# Side-chain choices for a minibinder against a DUF5318 protein

How does a small helical protein cover a greasy patch while also satisfying the charges and backbone groups around it? The target, a DUF5318 domain-containing protein from Actinomycetes, poses this problem. Its strands display W66, F68, V100 and L111, a helix adds Y37 and L38, and the same site includes acidic E30 and D33 and basic R13.

All structures and outcomes here are computed predictions of binding, with nothing measured in the laboratory.

Target sequence: MQLQRQVVDYALRRRSLLAEVYSGRTGVSEVCDANPYLLRAAKFHGKPSRVVCPICRKEQLTIVSWVFGEHLGAISGSARTAEELVMLATRFTEFAVHVVEVCRTCSWNHLVKSYVLGAARPARPARPPRAPRGAGRTRTARDGARTASE

Starting binder, 84 residues: SAYDAAEIAVSFLRKVLGKDRFREFLRRVRGLRPGDPGDEERLRRILRAFTDPAPGRIAHSMANSPDPEARAAFLEVLLEAAAQ

Folding the sequences together gives this model.
Amino acid sequence: MQLQRQVVDYALRRRSLLAEVYSGRTGVSEVCDANPYLLRAAKFHGKPSRVVCPICRKEQLTIVSWVFGEHLGAISGSARTAEELVMLATRFTEFAVHVVEVCRTCSWNHLVKSYVLGAARPARPARPPRAPRGAGRTRTARDGARTASE
Amino acid sequence: SAYDAAEIAVSFLRKVLGKDRFREFLRRVRGLRPGDPGDEERLRRILRAFTDPAPGRIAHSMANSPDPEARAAFLEVLLEAAAQ
Repeated sequence: MQLQRQVVDYALRRRSLLAEVYSGRTGVSEVCDANPYLLRAAKFHGKPSRVVCPICRKEQLTIVSWVFGEHLGAISGSARTAEELVMLATRFTEFAVHVVEVCRTCSWNHLVKSYVLGAARPARPARPPRAPRGAGRTRTARDGARTASE
Repeated sequence: SAYDAAEIAVSFLRKVLGKDRFREFLRRVRGLRPGDPGDEERLRRILRAFTDPAPGRIAHSMANSPDPEARAAFLEVLLEAAAQ
């Protein structure tokens, strides 16, 4: 099983948004806005959790994992199971996983965390040095450790 | 579909930026043309200015997708949001 890299935790953002909802500064309809595609993904590809919906409190939230990556092709933008994530991590260079909670009753939805899986990108010269560094370093290969196409 | 994925990405970008910054972001992208390489590059620059790569990773993935349909769909959904 590959380690999760570059983890982003959305718990503080979630807490802050809920405080705005509970205080009335933000309407329920503004946060219970899961679109039909997300709701369908929750229905057919979601995993149950034990976290109760913080808005309606009528059901436990469903977890959906989305994958996005420049090299995933048609897979990018799709919901995947834990078993599929393991398989993708062995087959693809870096891609992101976004874990989302969804209430299928009231349409509350929020990011839980985001992280990176997949083989680390091959070491290449930084993509063309932005800001043309002039001809410094000779336009020859400036690769330091390792190269691979991307 | 590419539009379905784009709608999800834009929805989460709004949650990452918050309502006010999202509206400001939309003002900056208004008028860009889906499918135009120069305008899609400008979108990427604007996106980098509004959110760091990690918190905004979904949106950055769409804007940088090798699939031109996905890139165009992302900007189209943003423009639809800007018109509202």

The binder meets the site mainly through helices 1 and 4. Every substitution is in the binder, and each mutant is made from and compared with the baseline, the best design so far.

## R14K and R57Q

Binder R14, in helix 1, forms a salt bridge with target D33. R57, in helix 4, lies against target A96 and H98 and hydrogen-bonds to S114 and the Q6 backbone. What follows when they become lysine and glutamine?

The mutant performs about as well as the baseline in silico and is set aside. K14 only grazes target D33, Q57 only grazes H98, and binder P55 loses its backbone hydrogen bond to target Y10. These losses do not explain the even result.

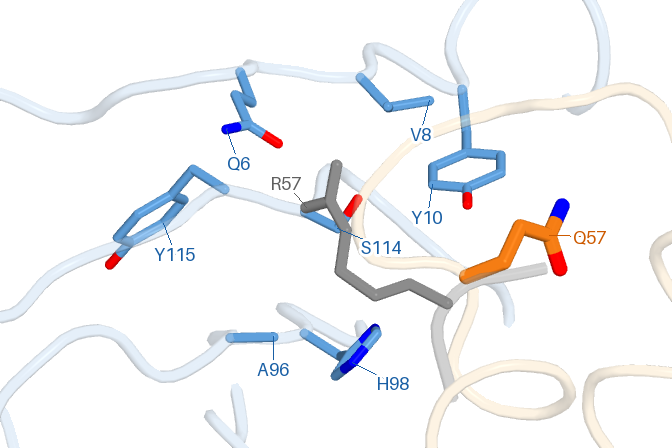
R57Q near target Q6, A96, H98 and S114, with the old side chain gray, the new one orange and target residues blue. These views use one predicted model apiece and draw its polar contacts as dashes; the text follows the consensus of the predictions, so the two can differ.

## F12V and P66S

F12 in helix 1 rests on target V100 and L111, while the binder's loop residue P66 touches target E70. How do valine and serine fare in their places?

The pair underperforms in silico. V12 reaches target H98 and L111 but not V100, S66 hardly meets E70, and binder K15 loses its contacts with target N109. A smaller residue at 12 may underfill the hydrophobic patch, though neither substitution can be blamed alone.

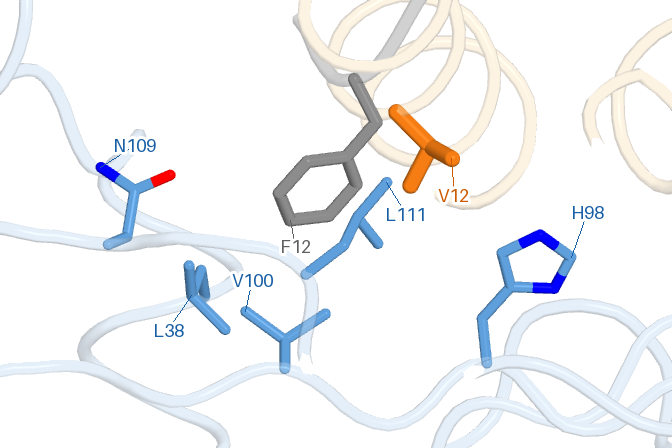
F12V among target L38, H98, V100 and L111.

## E7D

E7 in helix 1 makes only glancing contact with target N35. Does shortening it to aspartate matter?

Predicted performance is essentially unchanged, so E7 stays. The binder shifts on the target, but D7 still only brushes N35, suggesting that neither acid contributes much.

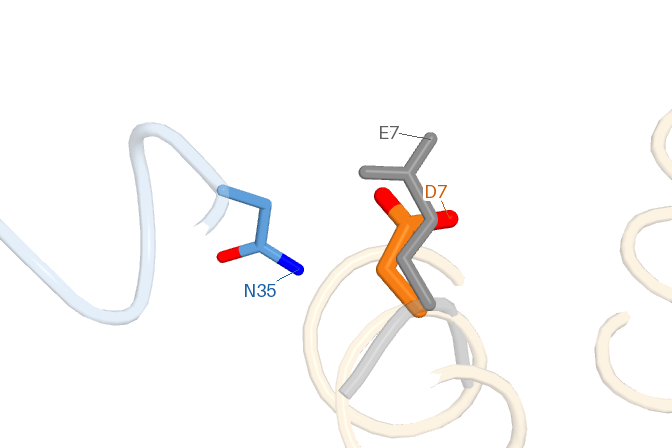
E7D beside target N35.

## I8V

I8 in helix 1 sits against the rings of target Y37 and W66. What happens with valine, one carbon smaller?

The mutant ties with the baseline in silico, and I8 is retained. V8 keeps target W66 and gives up Y37, so that second contact appears dispensable.

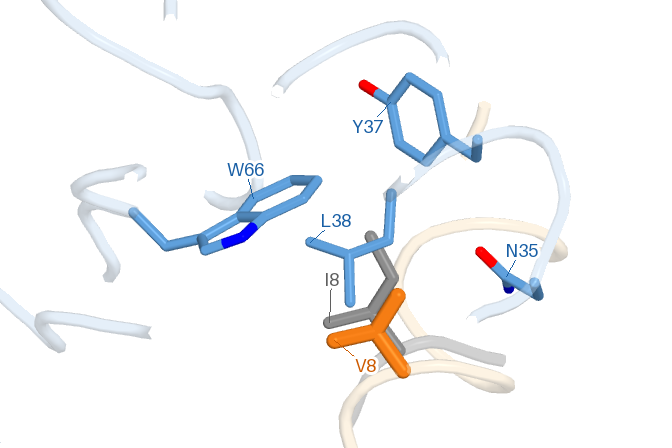
I8V near target Y37, L38 and W66.

## F12Y

The ring of binder F12 covers target V100 and L111. What does adding a hydroxyl do?

Tyrosine underperforms phenylalanine in silico. Y12 keeps both contacts, adds target H110 and hydrogen-bonds to N109, but binder K15 loses its bond to the N109 backbone. The hydroxyl may be displacing a more useful polar interaction.

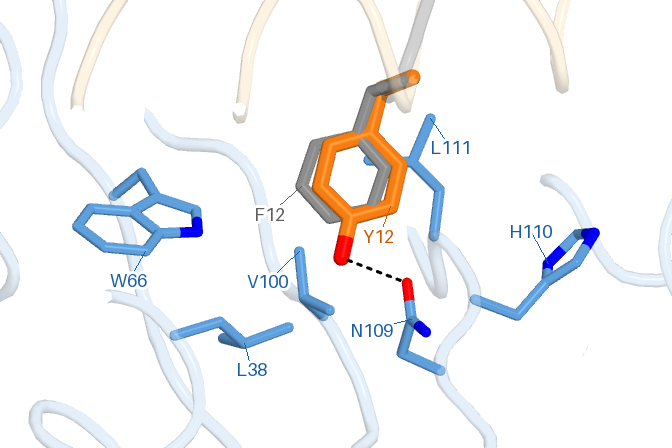
F12Y with target V100, N109, H110 and L111.

## E7G and K15S

While binder E7 skims target N35, K15, farther along helix 1, pairs with target D33, hydrogen-bonds to the N109 backbone and leans on N109 and H110. What comes of glycine at 7 and serine at 15?

This mutant underperforms by a wide margin in silico. S15 has no lasting target contact and G7 remains marginal, although binder F12 gains target W66. Losing the lysine's network is the likely cause, but glycine could also destabilize the helix.

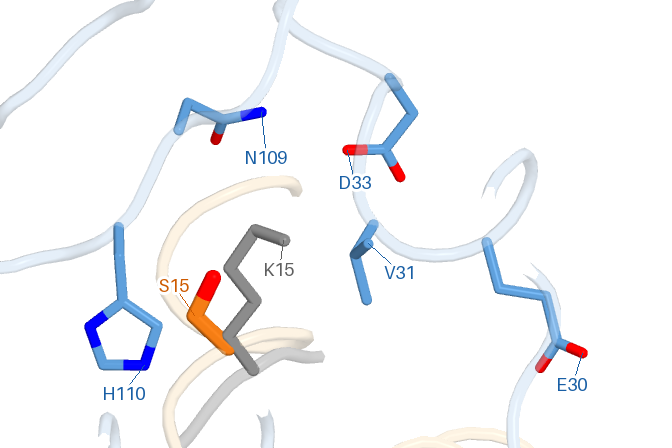
K15S near target D33, N109 and H110.

## I8Y

Binder I8 contacts two aromatic target residues, Y37 and W66. How does an aromatic side chain of its own compare?

In silico, it underperforms severely. Y8 adds target L38 and F68, and binder S61 gains a hydrogen bond to the target's G69 backbone, while binder R57 loses target H98. The broader contact does not explain the drop; perhaps the bulky, polar-tipped ring strains the fit.

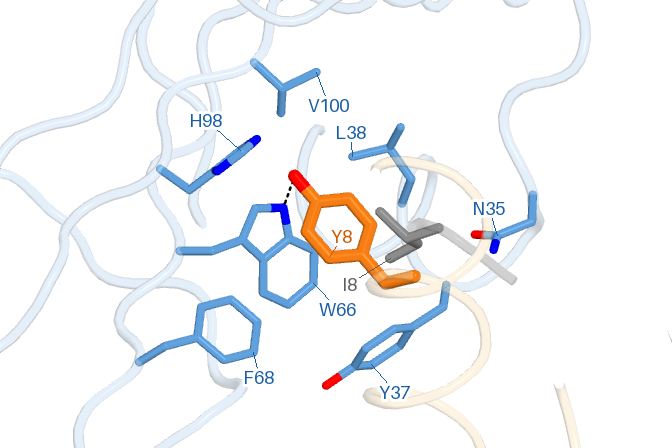
I8Y among target Y37, L38, W66 and F68.

## R14K

Binder R14 pairs its charge with target D33. What happens when lysine replaces it and nothing else changes?

The mutant outperforms the starting design in silico and becomes the baseline. K14 keeps the salt bridge, and binder F12 gains target W66, so the smaller cation may let helix 1 settle more favorably. The even result for R14K with R57Q now suggests that glutamine cancelled a benefit.

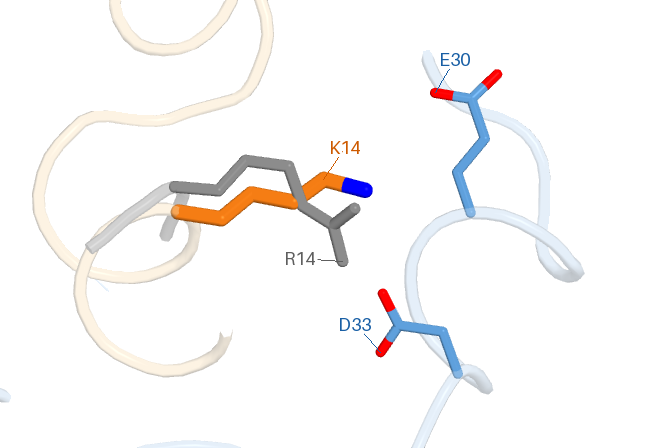
R14K beside target E30 and D33.

## D4E and E7V

Near the start of helix 1, D4 lies against target Y37 and E7 scarcely reaches N35. What is the effect of a longer acid at 4 together with valine at 7?

Together they outperform the baseline in silico, and both are carried forward. E4 maintains contact with target Y37, while V7 nestles against N35 and Y37. Nonpolar surface beside the tyrosine ring is a plausible reason, although the credit cannot be divided between the substitutions.

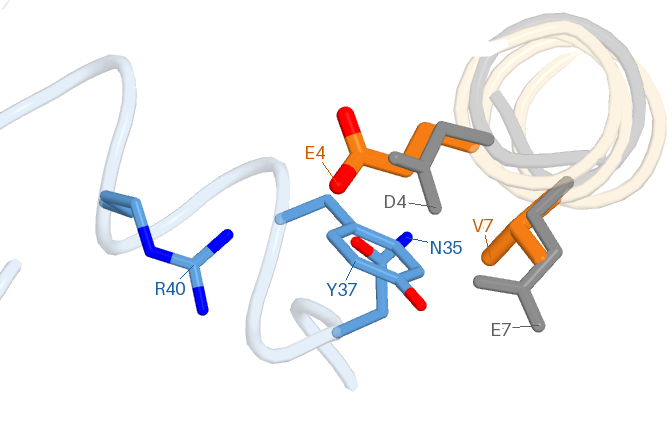
D4E and E7V with target N35, Y37 and R40.

## P55L

P55, in a binder loop, hydrogen-bonds through its backbone to target Y10. How does leucine behave there?

The computed result is level, and proline stays. L55 finds no stable partner. Binder A9, F12 and S61 gain contact with target F68 as I58 loses it, and binder R57 leaves target H98. Either these changes balance or the loop's bond matters little.

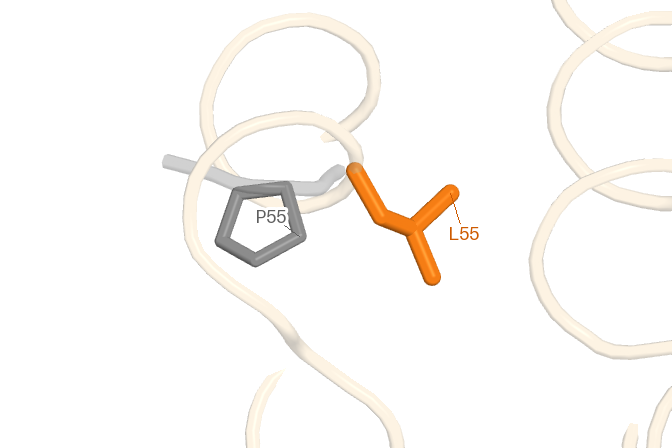
P55L with the old binder laid onto the new pose and no target residue close enough to draw.

## K15W

Binder K15 forms a salt bridge with target D33 and both touches N109 and bonds to its backbone. What does tryptophan do in this position?

It underperforms heavily in silico. W15 spreads over target L17, N109, H110 and L111, and its backbone bonds to R13, but the lysine's polar links vanish. So do the hydrogen bonds from binder P55 and R57 to target Y10 and Q6. Added packing apparently cannot replace a well-placed positive charge.

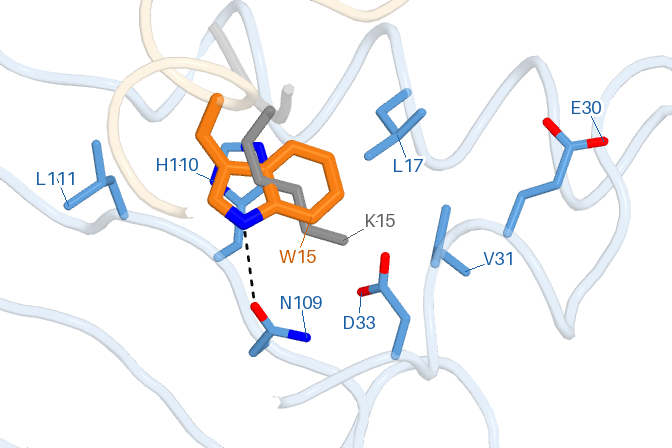
K15W among target L17, D33, N109, H110 and L111.

## P55D

Binder P55 engages target Y10 through its backbone alone. What changes with an acidic side chain?

The mutant matches the baseline in silico and is not kept. D55 hydrogen-bonds to target Y10 and forms a salt bridge with R13, while binder R57 loses target H98. The new pairing may do little more than repay the cost of stripping water from the charges.

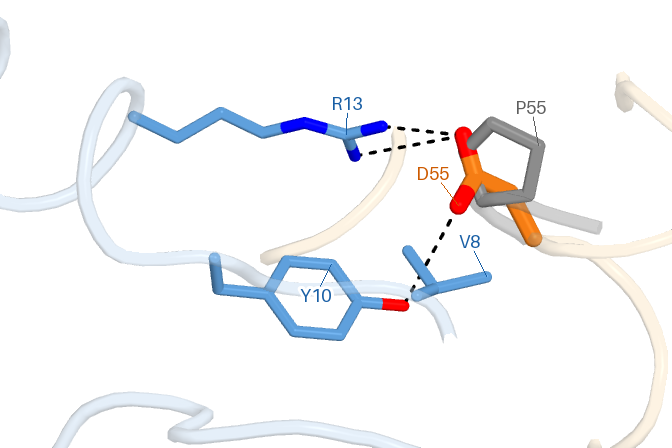
P55D near target V8, Y10 and R13.

## A54Y and I58T

The binder's loop residue A54 lightly brushes target V8, Y10 and S114, and I58 in helix 4 rests on F68 and H98. How do tyrosine at 54 and threonine at 58 compare?

No clear difference emerges in silico, so the baseline stands. Y54 meets target Q6, and T58 keeps both partners while adding a hydrogen bond to H98. Binder A9 gains target F68, R57 trades target H98 for V116, and P55 loses its bond to target Y10. Gains and losses may offset each other.

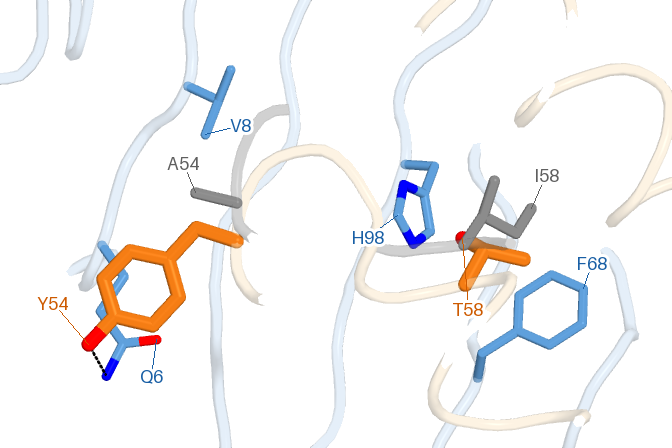
I58T and A54Y with target Q6, V8, F68 and H98.

## K15R

Binder K15 links target D33 with the backbone of N109. How does arginine serve in the same role?

Arginine outperforms lysine in silico and joins the baseline. R15 preserves both polar links, adds a hydrogen bond to the target's V31 backbone and lies against L17 and H110. Its longer reach and broad guanidinium group probably satisfy more acceptors at once, while supplying the charge that serine and tryptophan lack.

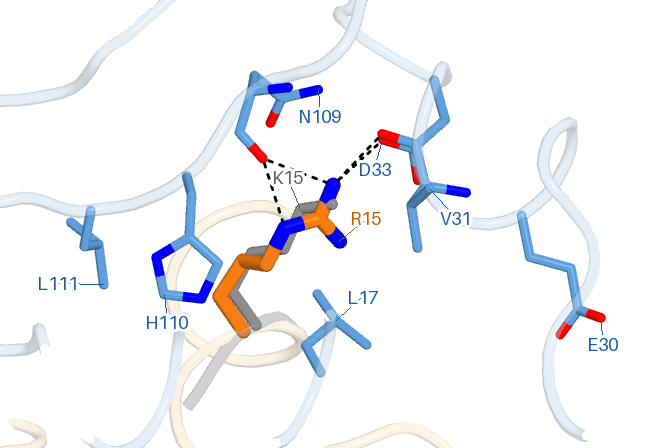
K15R among target L17, V31, D33, N109 and H110.

## I8V

In the current baseline, binder I8 touches target L38 as well as Y37 and W66. What does valine do in this setting?

Again the two are comparable in silico, and isoleucine remains. V8 holds only target W66, while binder K19 gains a hydrogen bond to target T26. A compact aliphatic group against W66 seems sufficient.

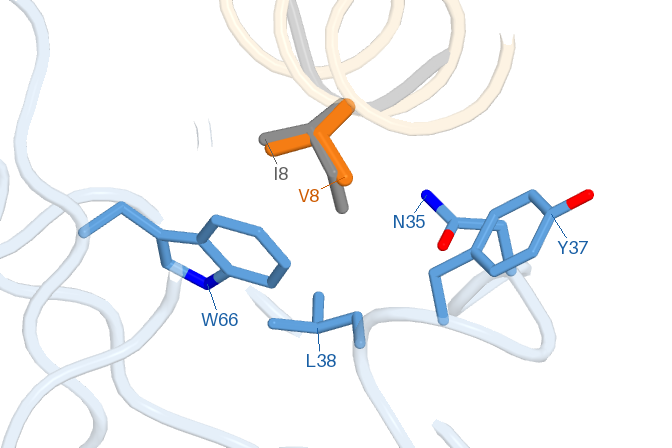
I8V beside target N35, Y37, L38 and W66.

## R57A

Binder R57 stretches along target A96 and H98 and hydrogen-bonds to S114 and the Q6 backbone. What results from trimming it to alanine?

The mutant underperforms in silico. A57 retains just a faint contact with target H98. The arginine's reach and hydrogen bonds therefore seem useful, in agreement with the cost inferred for glutamine.

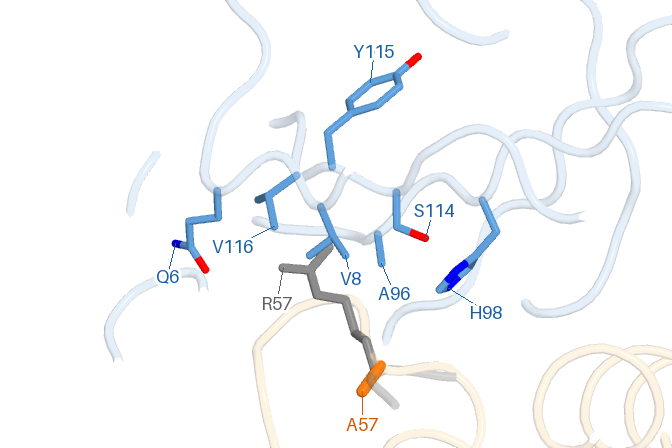
R57A near target Q6, A96, H98 and S114.

## A5L

A5 in helix 1 sits against target F68 and G77. Does a larger hydrophobic residue make a difference?

Leucine runs even with alanine in silico and is not adopted. L5 touches the same residues, while binder M62 and P66 lose target F68 and E70, respectively. The extra bulk seems to bring no net gain in packing.

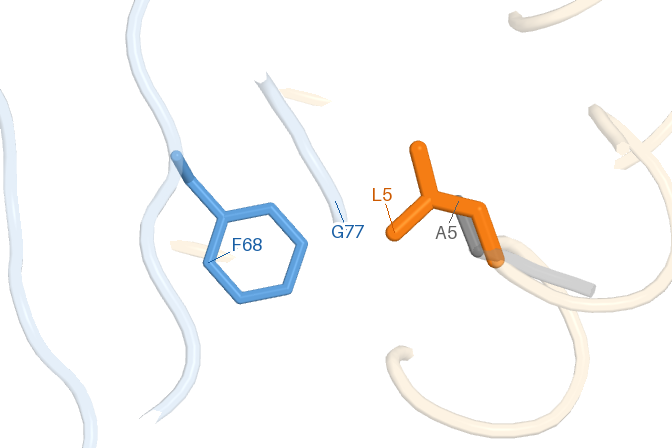
A5L beside target F68 and G77.

## K19R and I58A

K19 in helix 2 forms a salt bridge with target E30, and I58 in helix 4 contacts F68 and H98. What happens with arginine at 19 and alanine at 58?

The double mutant outperforms the baseline in silico, and both substitutions are kept. R19 retains the salt bridge, while A58 keeps both partners and adds a backbone hydrogen bond to target H98. Binder I8, A9 and F12 now reach target F68, as A5 leaves it. A smaller residue at 58 may let the helices close around that ring, but R19 could also contribute.

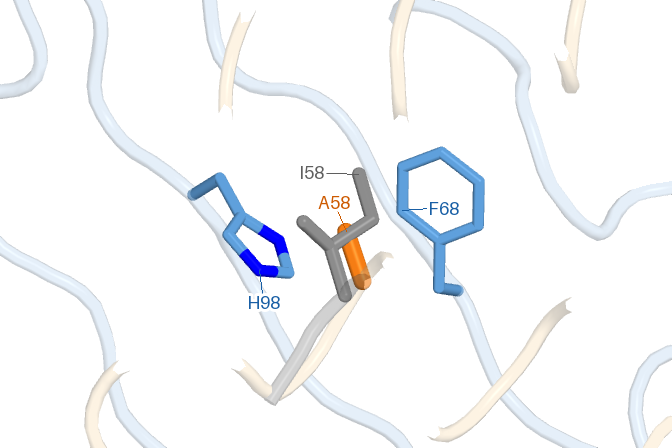
I58A with target F68 and H98.

## The resulting design

The best design overall carries D4E, E7V, R14K, K15R, K19R and I58A, and it far outperforms the starting binder in silico.

Final sequence: SAYEAAVIAVSFLKRVLGRDRFREFLRRVRGLRPGDPGDEERLRRILRAFTDPAPGRAAHSMANSPDPEARAAFLEVLLEAAAQ

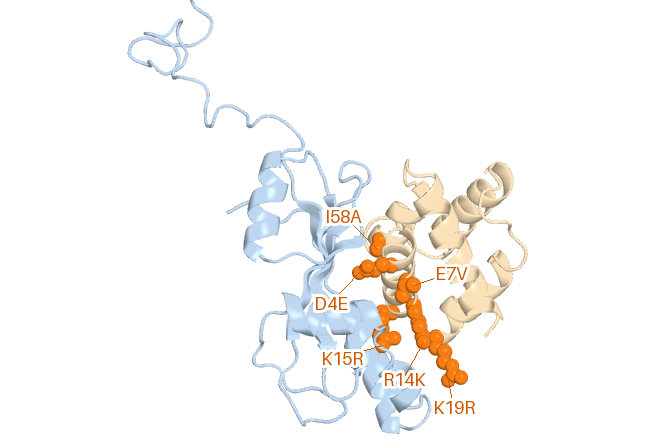
The whole final complex, with the target pale blue, the binder pale orange and side chains that differ from the start as orange spheres.

## What this target wants from a binder

The predictions favor a hydrophobic face on helix 1 with carefully sized side chains. Phenylalanine at binder position 12 covers target W66, F68, H98, V100 and L111, and isoleucine or valine at 8 meets W66. Binder E4 and V7, favored as a pair, both lie against target Y37.

Around this core, the predictions favor positive residues. Position 15 is especially sensitive and does best with arginine, which joins target D33 to the V31 and N109 backbones. Lysine is preferred at 14, also facing D33, and arginine at 57 reaches target Q6 and S114. Arginine at 19, opposite target E30, is favored together with alanine at 58, against F68 and H98.

The predictions argue against tyrosine at binder positions 8 or 12, tryptophan at 15 and alanine at 57. Valine at 12 and serine at 15 are also suspect, although each appears only in a double mutant. The substitutions tried at 5 and 55 make little difference. Extra contacts alone do not ensure better predicted binding, particularly when they come at the expense of the polar links at position 15.